Engineer: A tryptophan stands out in the helical part of the site on our target, a bacterial type II toxin-antitoxin system HicB family antitoxin. The binder is a nanobody, and both chains are numbered sequentially, without an antibody scheme.

The target sequence: MKNSSSSKYEIIIYWDNQDNIFVAEVPDLPGCSAHGKTQVAAVQNVNDAVELWLETAHKFGDEIPQPRRHQLAA

The starting nanobody: QVQLQESGGGLVQAGGSLRLSCAASGTGYFILLSGWYRQAPGKEREFVAAIFNGVKTYYADSVKGRFTISRDNAKNTVYLQMNSLKPEDTAVYYCAVHAINLWESSQYEYWGQGTQVTVSS

Backbone model:
Amino acid sequence: MKNSSSSKYEIIIYWDNQDNIFVAEVPDLPGCSAHGKTQVAAVQNVNDAVELWLETAHKFGDEIPQPRRHQLAA
Amino acid sequence: QVQLQESGGGLVQAGGSLRLSCAASGTGYFILLSGWYRQAPGKEREFVAAIFNGVKTYYADSVKGRFTISRDNAKNTVYLQMNSLKPEDTAVYYCAVHAINLWESSQYEYWGQGTQVTVSS
Repeated sequence: MKNSSSSKYEIIIYWDNQDNIFVAEVPDLPGCSAHGKTQVAAVQNVNDAVELWLETAHKFGDEIPQPRRHQLAA
Repeated sequence: QVQLQESGGGLVQAGGSLRLSCAASGTGYFILLSGWYRQAPGKEREFVAAIFNGVKTYYADSVKGRFTISRDNAKNTVYLQMNSLKPEDTAVYYCAVHAINLWESSQYEYWGQGTQVTVSS
């Protein structure tokens, strides 16, 4: 039974010139990031990373941060 | 494919220390979660420690304060520093990783062959 809860967290994607790879980071989940050779792969991989992060946090009774509300820059 | 090479096991007296290493080789993947598990004869394999993406660490209650998991991303190697060892820590220690393909969303779990740790009283 799969939820789409992983899609509720903000994702930041950027190109890493040093490693020639896309990086996807999830600021609200400490240490949650993934890489991909394409932007699509990076997004898919970070969604998998979020899912695993949440499973691991739940398994060990760690706190699960709430997704932040998106705020437009003023 | 990811291949795991474990090292650092051996015989040590109680109160001693060992450092286990698990070097991952292969291309086209990144390692998201790395962990150490152990199995003593006649017992089920049990969780020891895990590290998520080099940042978040988790430990079994029985090893907290004595064992430290860490990761060297440049070498793709996970370490388990084991201090204040007890006879109860005697087991075959396995490393396991959860790896993700860099080109497409596919995930793989890989296990090492195991390394024996024996703690004498």

Analyst: That is the target's Trp53, in a helix with Asn45, Leu52, Thr56 and Phe60. The site also takes in a strand carrying Ser33 and His35, and loops carrying Gly31, Lys37 and Asp62. Every structure and outcome here comes from prediction, with no binding measured.

Engineer: What happens with histidine in place of the binder's Phe30, in CDR1?

Analyst: Predicted binding is about the same, so phenylalanine stays. It lies against the target's Ala34, His35 and Asn45. Histidine keeps the His35 contact and hydrogen bonds to the target's Ser33 backbone, perhaps an even trade for the lost packing.

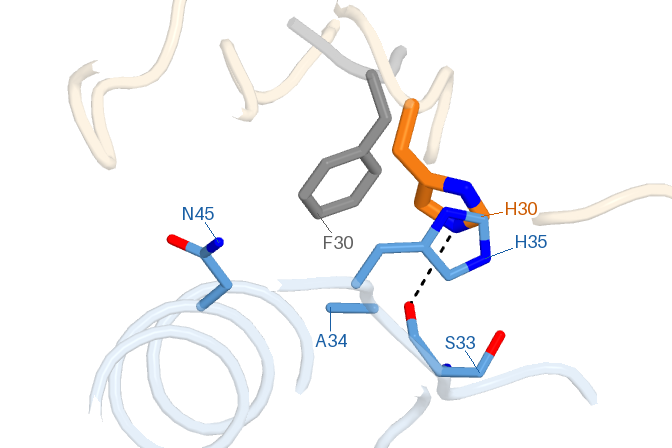
Histidine in place of Phe30 near the target's Ser33, Ala34, His35 and Asn45, with the old side chain gray, the new one orange and target residues blue. Each close-up shows one of several predicted models, with close polar atoms joined by dashes; the text counts only contacts that most of the models share.

Engineer: And serine in place of Phe52, in CDR2?

Analyst: The calculation strongly disfavors it, and finds no reliable arrangement of the complex. Phenylalanine covers the target's Gly31, Ala49, Leu52 and Trp53, a greasy patch that a small polar residue probably cannot fill.

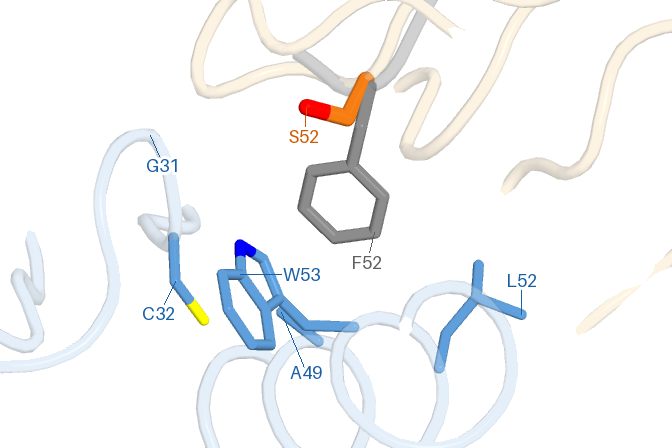
Serine in place of Phe52, laid onto the earlier pose, near the target's Gly31, Ala49, Leu52 and Trp53.

Engineer: In CDR3, what about isoleucine in place of His98 with aspartate in place of Trp103?

Analyst: This mutant is predicted to improve binding and becomes the best design so far. Isoleucine meets the target's Leu52, as histidine did. Tryptophan rested on the target's Lys37 and Thr38, whereas aspartate forms a salt bridge with that lysine. The binder's Ser105 gains a hydrogen bond to the target's Asn45, while its Leu102 loses a backbone bond to Lys37. Both mutations suit their neighbors, so neither can claim the gain alone.

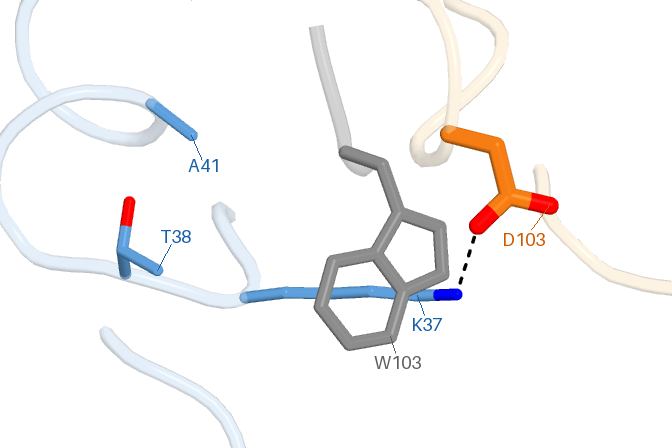
Aspartate in place of Trp103, beside the target's Lys37, Thr38 and Ala41.

Engineer: From there, valine in place of Tyr58, in CDR2?

Analyst: Predicted binding is greatly impaired. Tyrosine spans the target's Thr56 and Phe60, but valine reaches only Phe60. The broad ring seems to fit that end of the helix better.

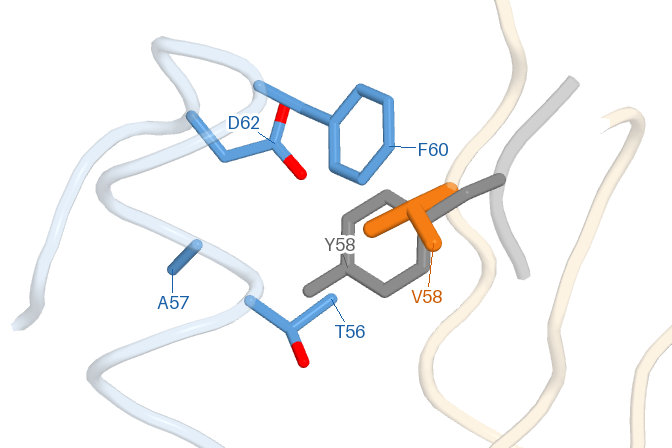
Valine in place of Tyr58, near the target's Thr56, Ala57, Phe60 and Asp62.

Engineer: Suppose we combine methionine in place of Leu33, valine in place of Phe52, glutamate in place of Asn53 and arginine in place of Lys56?

Analyst: The calculation shows little difference, and none is kept. Methionine retains leucine's contact with the target's Leu52. Valine touches the target's Leu52 and Thr56 but gives up Gly31 and Trp53. Glutamate leaves the target's Gly31 and Ser33 for Ala49 and Trp53, and arginine trades the Asp62 salt bridge for hydrogen bonds to the target's Thr56 and Trp53 backbone. These new contacts may compensate for the missing ring.

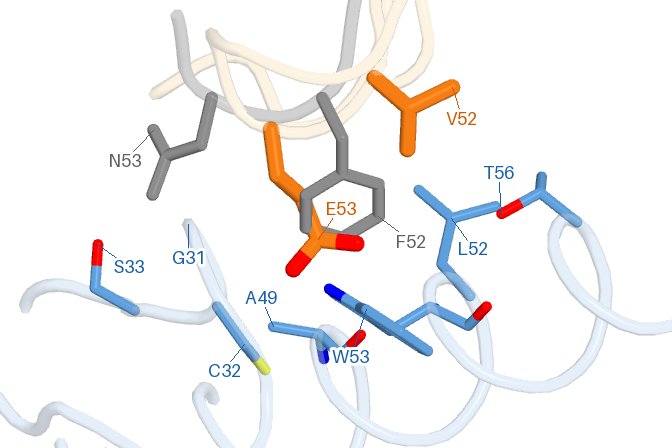
Glutamate in place of Asn53 and valine in place of Phe52, near the target's Gly31, Ser33, Leu52, Trp53 and Thr56.

Engineer: How does tyrosine in place of Asp103 fare?

Analyst: It is disfavored by the calculation. The ring leans on the target's Lys37, but the salt bridge is gone, suggesting that this lysine prefers an opposite charge.

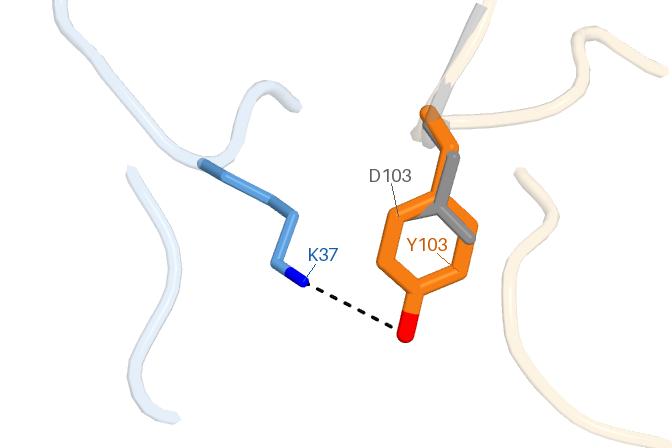
Tyrosine in place of Asp103, beside the target's Lys37.

Engineer: Next door, asparagine in place of Leu102?

Analyst: That is predicted to impair binding. Leucine nestles against the target's Ile21 and His35, while asparagine only grazes His35 and Asn45. The binder's Asp103 also loses its salt bridge, so a hydrophobic residue here may steady the loop.

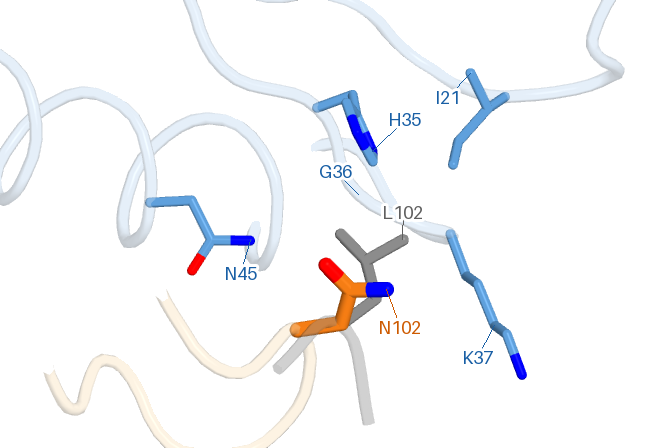
Asparagine in place of Leu102, near the target's Ile21, His35, Lys37 and Asn45.

Engineer: What about asparagine in place of Ser105, also in CDR3?

Analyst: The calculation favors it, making this the best design so far. Asparagine keeps serine's hydrogen bond to the target's Asn45 and also packs against that residue. Elsewhere, the binder's Phe52 and Lys56 gain contacts with the target's Thr56 and Trp53, respectively, though its Asn53 loses a hydrogen bond to the target's Gly31. The longer amide plausibly gives a closer fit.

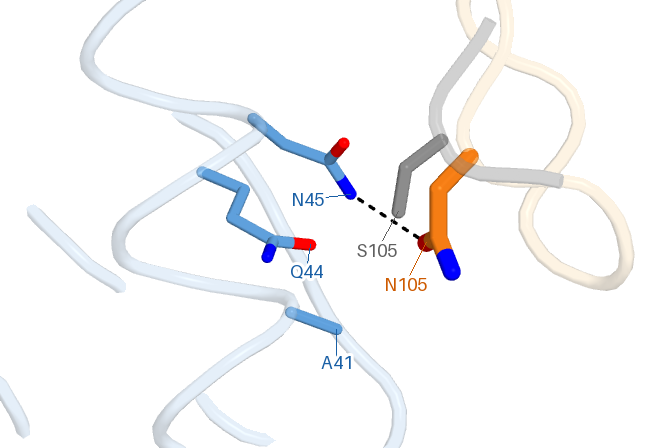
Asparagine in place of Ser105, near the target's Ala41, Gln44 and Asn45.

Engineer: Now take valine in place of Leu32, isoleucine in place of Tyr59, valine in place of Ile98 and leucine in place of Gln107.

Analyst: Predicted binding improves, and all four carry forward in the best design so far. The binder's Val32 still meets the target's Ala49 and Leu52, and its Val98 still meets Leu52. Isoleucine drops tyrosine's faint touch on the target's Phe60, while leucine settles against the target's Asp48, which glutamine only brushed. Such modest changes do not reveal which mutation helps.

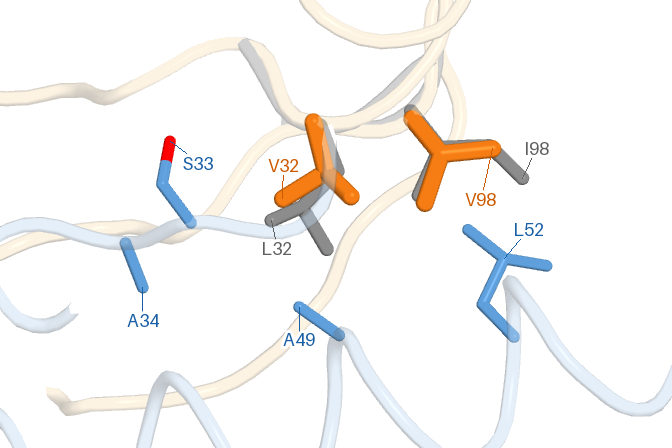
Valine in place of both Leu32 and Ile98, near the target's Ser33, Ala34, Ala49 and Leu52.

Engineer: And tryptophan in place of Phe30, isoleucine in place of Leu33, tyrosine in place of Phe52 and phenylalanine in place of Asn105?

Analyst: This mutant is heavily disfavored, and the model cannot place it with confidence. The original residues engage the target's strand, Leu52, Trp53 and Asn45. Three replacements are larger, so crowding is possible, but no single cause can be picked out.

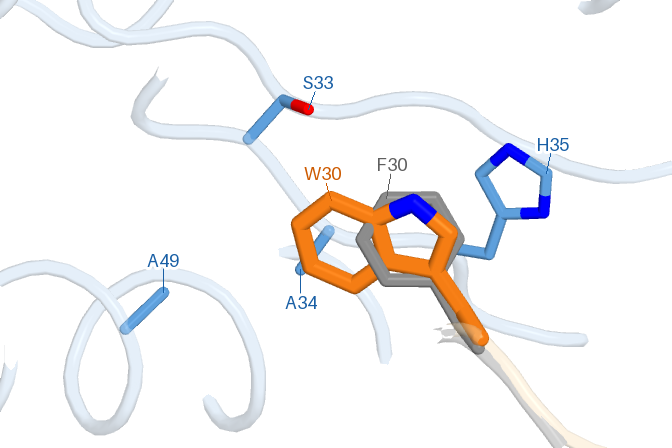
Tryptophan in place of Phe30, laid onto the earlier pose, near the target's Ser33, Ala34, His35 and Ala49.

Engineer: What of tyrosine in place of Lys56, leucine in place of Tyr58, tryptophan in place of Val98 and methionine in place of Leu102?

Analyst: Together they impair predicted binding. The new tyrosine touches the target's Pro30 and Trp53, but reduces the Asp62 salt bridge to a hydrogen bond. Leucine loses the old tyrosine's contacts with the target's Ala57 and Phe60, and its hydrogen bond to Asp62. Tryptophan stays on the target's Leu52, and methionine shifts from His35 to Ile21. The weaker hold around Asp62 is one possible cause.

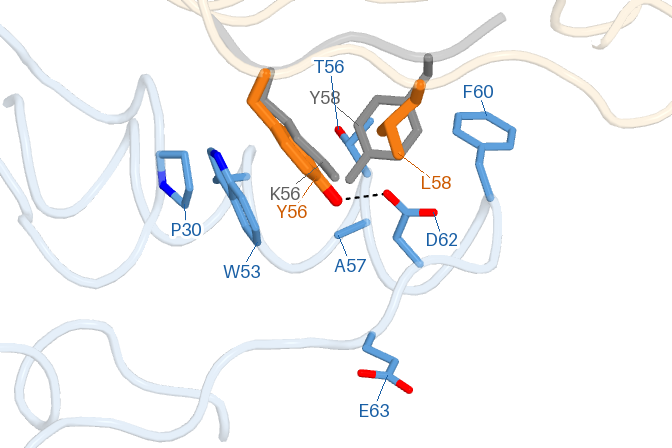
Leucine in place of Tyr58 and tyrosine in place of Lys56, near the target's Pro30, Trp53, Phe60 and Asp62.

Engineer: Serine in place of Asn53, in CDR2?

Analyst: Predicted binding hardly moves, so asparagine remains. Both touch the target's Gly31, and serine swaps a hydrogen bond to the target's Ser33 for one to the Gly31 backbone. Either partner appears adequate.

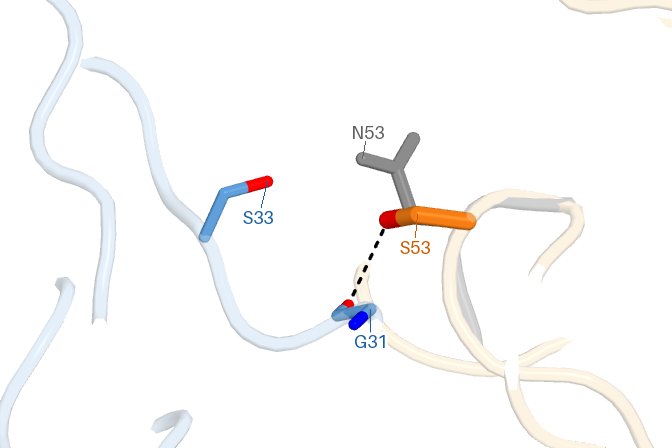
Serine in place of Asn53, beside the target's Gly31 and Ser33.

Engineer: How about isoleucine in place of Lys56 with leucine in place of Tyr58?

Analyst: The pair is predicted to impair binding severely. Isoleucine touches only the target's Pro30, giving up Trp53, and leucine only the target's Thr56. Neither now engages the target's Asp62, which probably matters, although the two effects cannot be separated.

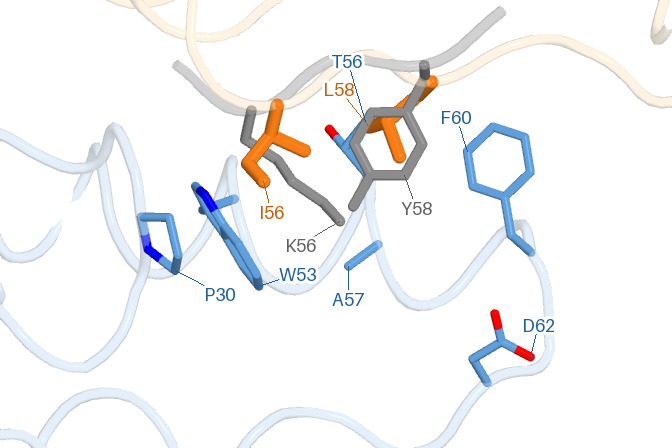
Leucine in place of Tyr58 and isoleucine in place of Lys56, near the target's Pro30, Trp53, Thr56, Phe60 and Asp62.

Engineer: And glutamine in place of Asn53 with isoleucine in place of Leu102?

Analyst: The calculation is roughly indifferent, and neither is adopted. Glutamine stays on the target's Gly31 without the hydrogen bond to Ser33. Isoleucine keeps the target's His35 and adds Ile21 and Lys37, while the binder's Val32 slips off the target's Leu52. Gains and losses may cancel.

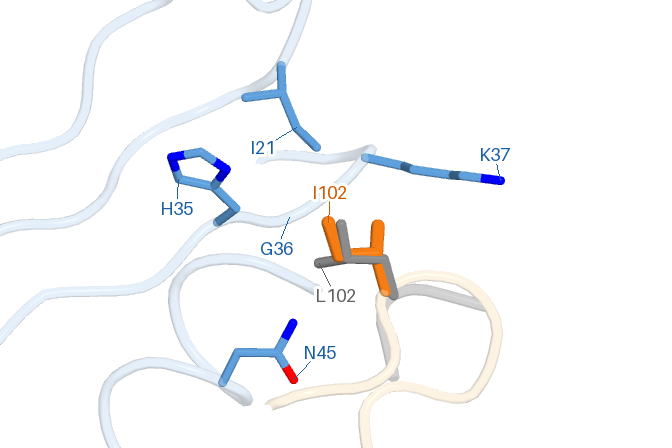
Isoleucine in place of Leu102, near the target's Ile21, His35 and Lys37.

Engineer: What does arginine in place of Tyr58 do?

Analyst: It is strongly disfavored by the calculation. Arginine keeps contact with the target's Thr56, Ala57 and Phe60 and even forms a salt bridge with Asp62, so local contacts do not explain the drop. Farther off, the binder's Phe30 loses the target's Ser33 and Ala34. Perhaps a flexible chain positions the nanobody less well than a ring.

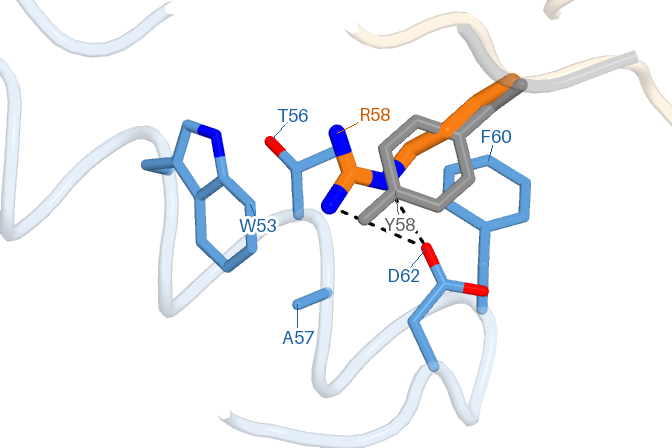
Arginine in place of Tyr58, near the target's Thr56, Ala57, Phe60 and Asp62.

Engineer: In CDR3, consider aspartate in place of Leu102, tyrosine in place of Asp103, proline in place of Glu104 and serine in place of Asn105.

Analyst: Predicted binding falls sharply. The first three make no lasting contact, though neither did the glutamate, so the packing on the target's His35 and the salt bridge to Lys37 both disappear. Serine hydrogen bonds to the target's Asn45 and Asp48, apparently too little to compensate.

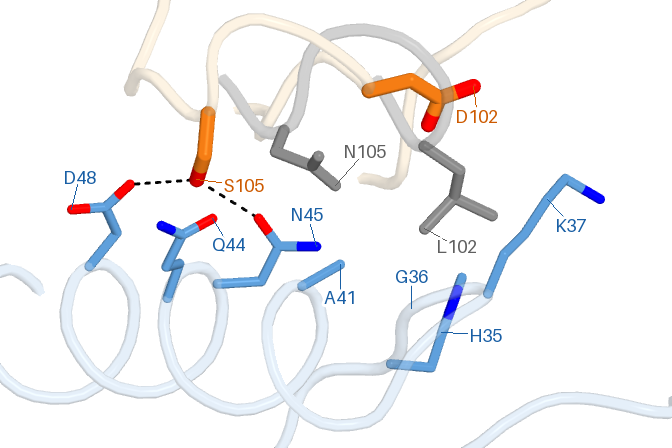
Serine in place of Asn105 and aspartate in place of Leu102, near the target's His35, Lys37, Asn45 and Asp48.

Engineer: And tyrosine in place of Phe52, on its own?

Analyst: The calculation disfavors it by a wide margin. Tyrosine gains hydrogen bonds to the target's Thr56 and to the backbone of its Leu52 and Trp53, but no longer packs on Leu52. The binder's Lys56 also loses the target's Trp53. Burying a hydroxyl in this greasy patch may cost more than those bonds return.

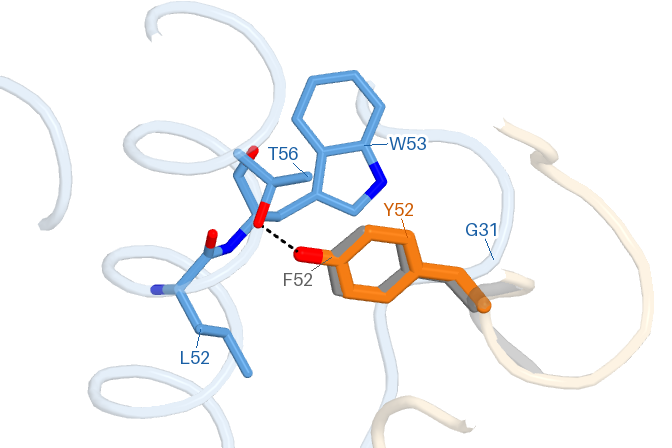
Tyrosine in place of Phe52, near the target's Gly31, Leu52, Trp53 and Thr56.

Engineer: Which design comes out best overall?

Analyst: The one carrying Val32, Ile59, Val98, Asp103, Asn105 and Leu107. It is predicted to bind far better than the start, with a confidently modelled interface.

Its sequence: QVQLQESGGGLVQAGGSLRLSCAASGTGYFIVLSGWYRQAPGKEREFVAAIFNGVKTYIADSVKGRFTISRDNAKNTVYLQMNSLKPEDTAVYYCAVVAINLDENSLYEYWGQGTQVTVSS

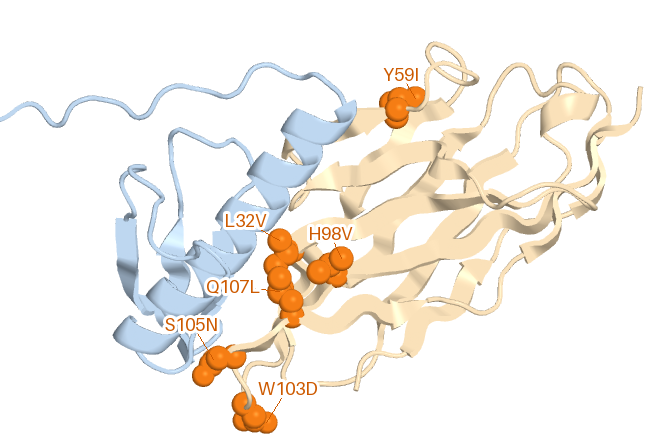
The whole final complex, with the target pale blue, the binder pale orange and side chains that differ from the start as orange spheres.

Engineer: So what does this target want from a binder?

Analyst: The predictions favor a nonpolar center over the target's Leu52 and Trp53, formed by the binder's Phe52 with aliphatic residues at 32, 33 and 98. Toward the target's Phe60 and Asp62, they favor the binder's Tyr58, with Lys56 supplying a salt bridge. In CDR3, they favor leucine or isoleucine at 102 against the target's His35, aspartate at 103 for Lys37 and asparagine at 105 for Asn45. The binder's position 30 tolerates histidine, and its position 53 several polar residues. They argue against serine or tyrosine at the binder's 52, removing the ring at 58, polar residues at 102 and losing the charge at 103, even when new hydrogen bonds or salt bridges appear in exchange.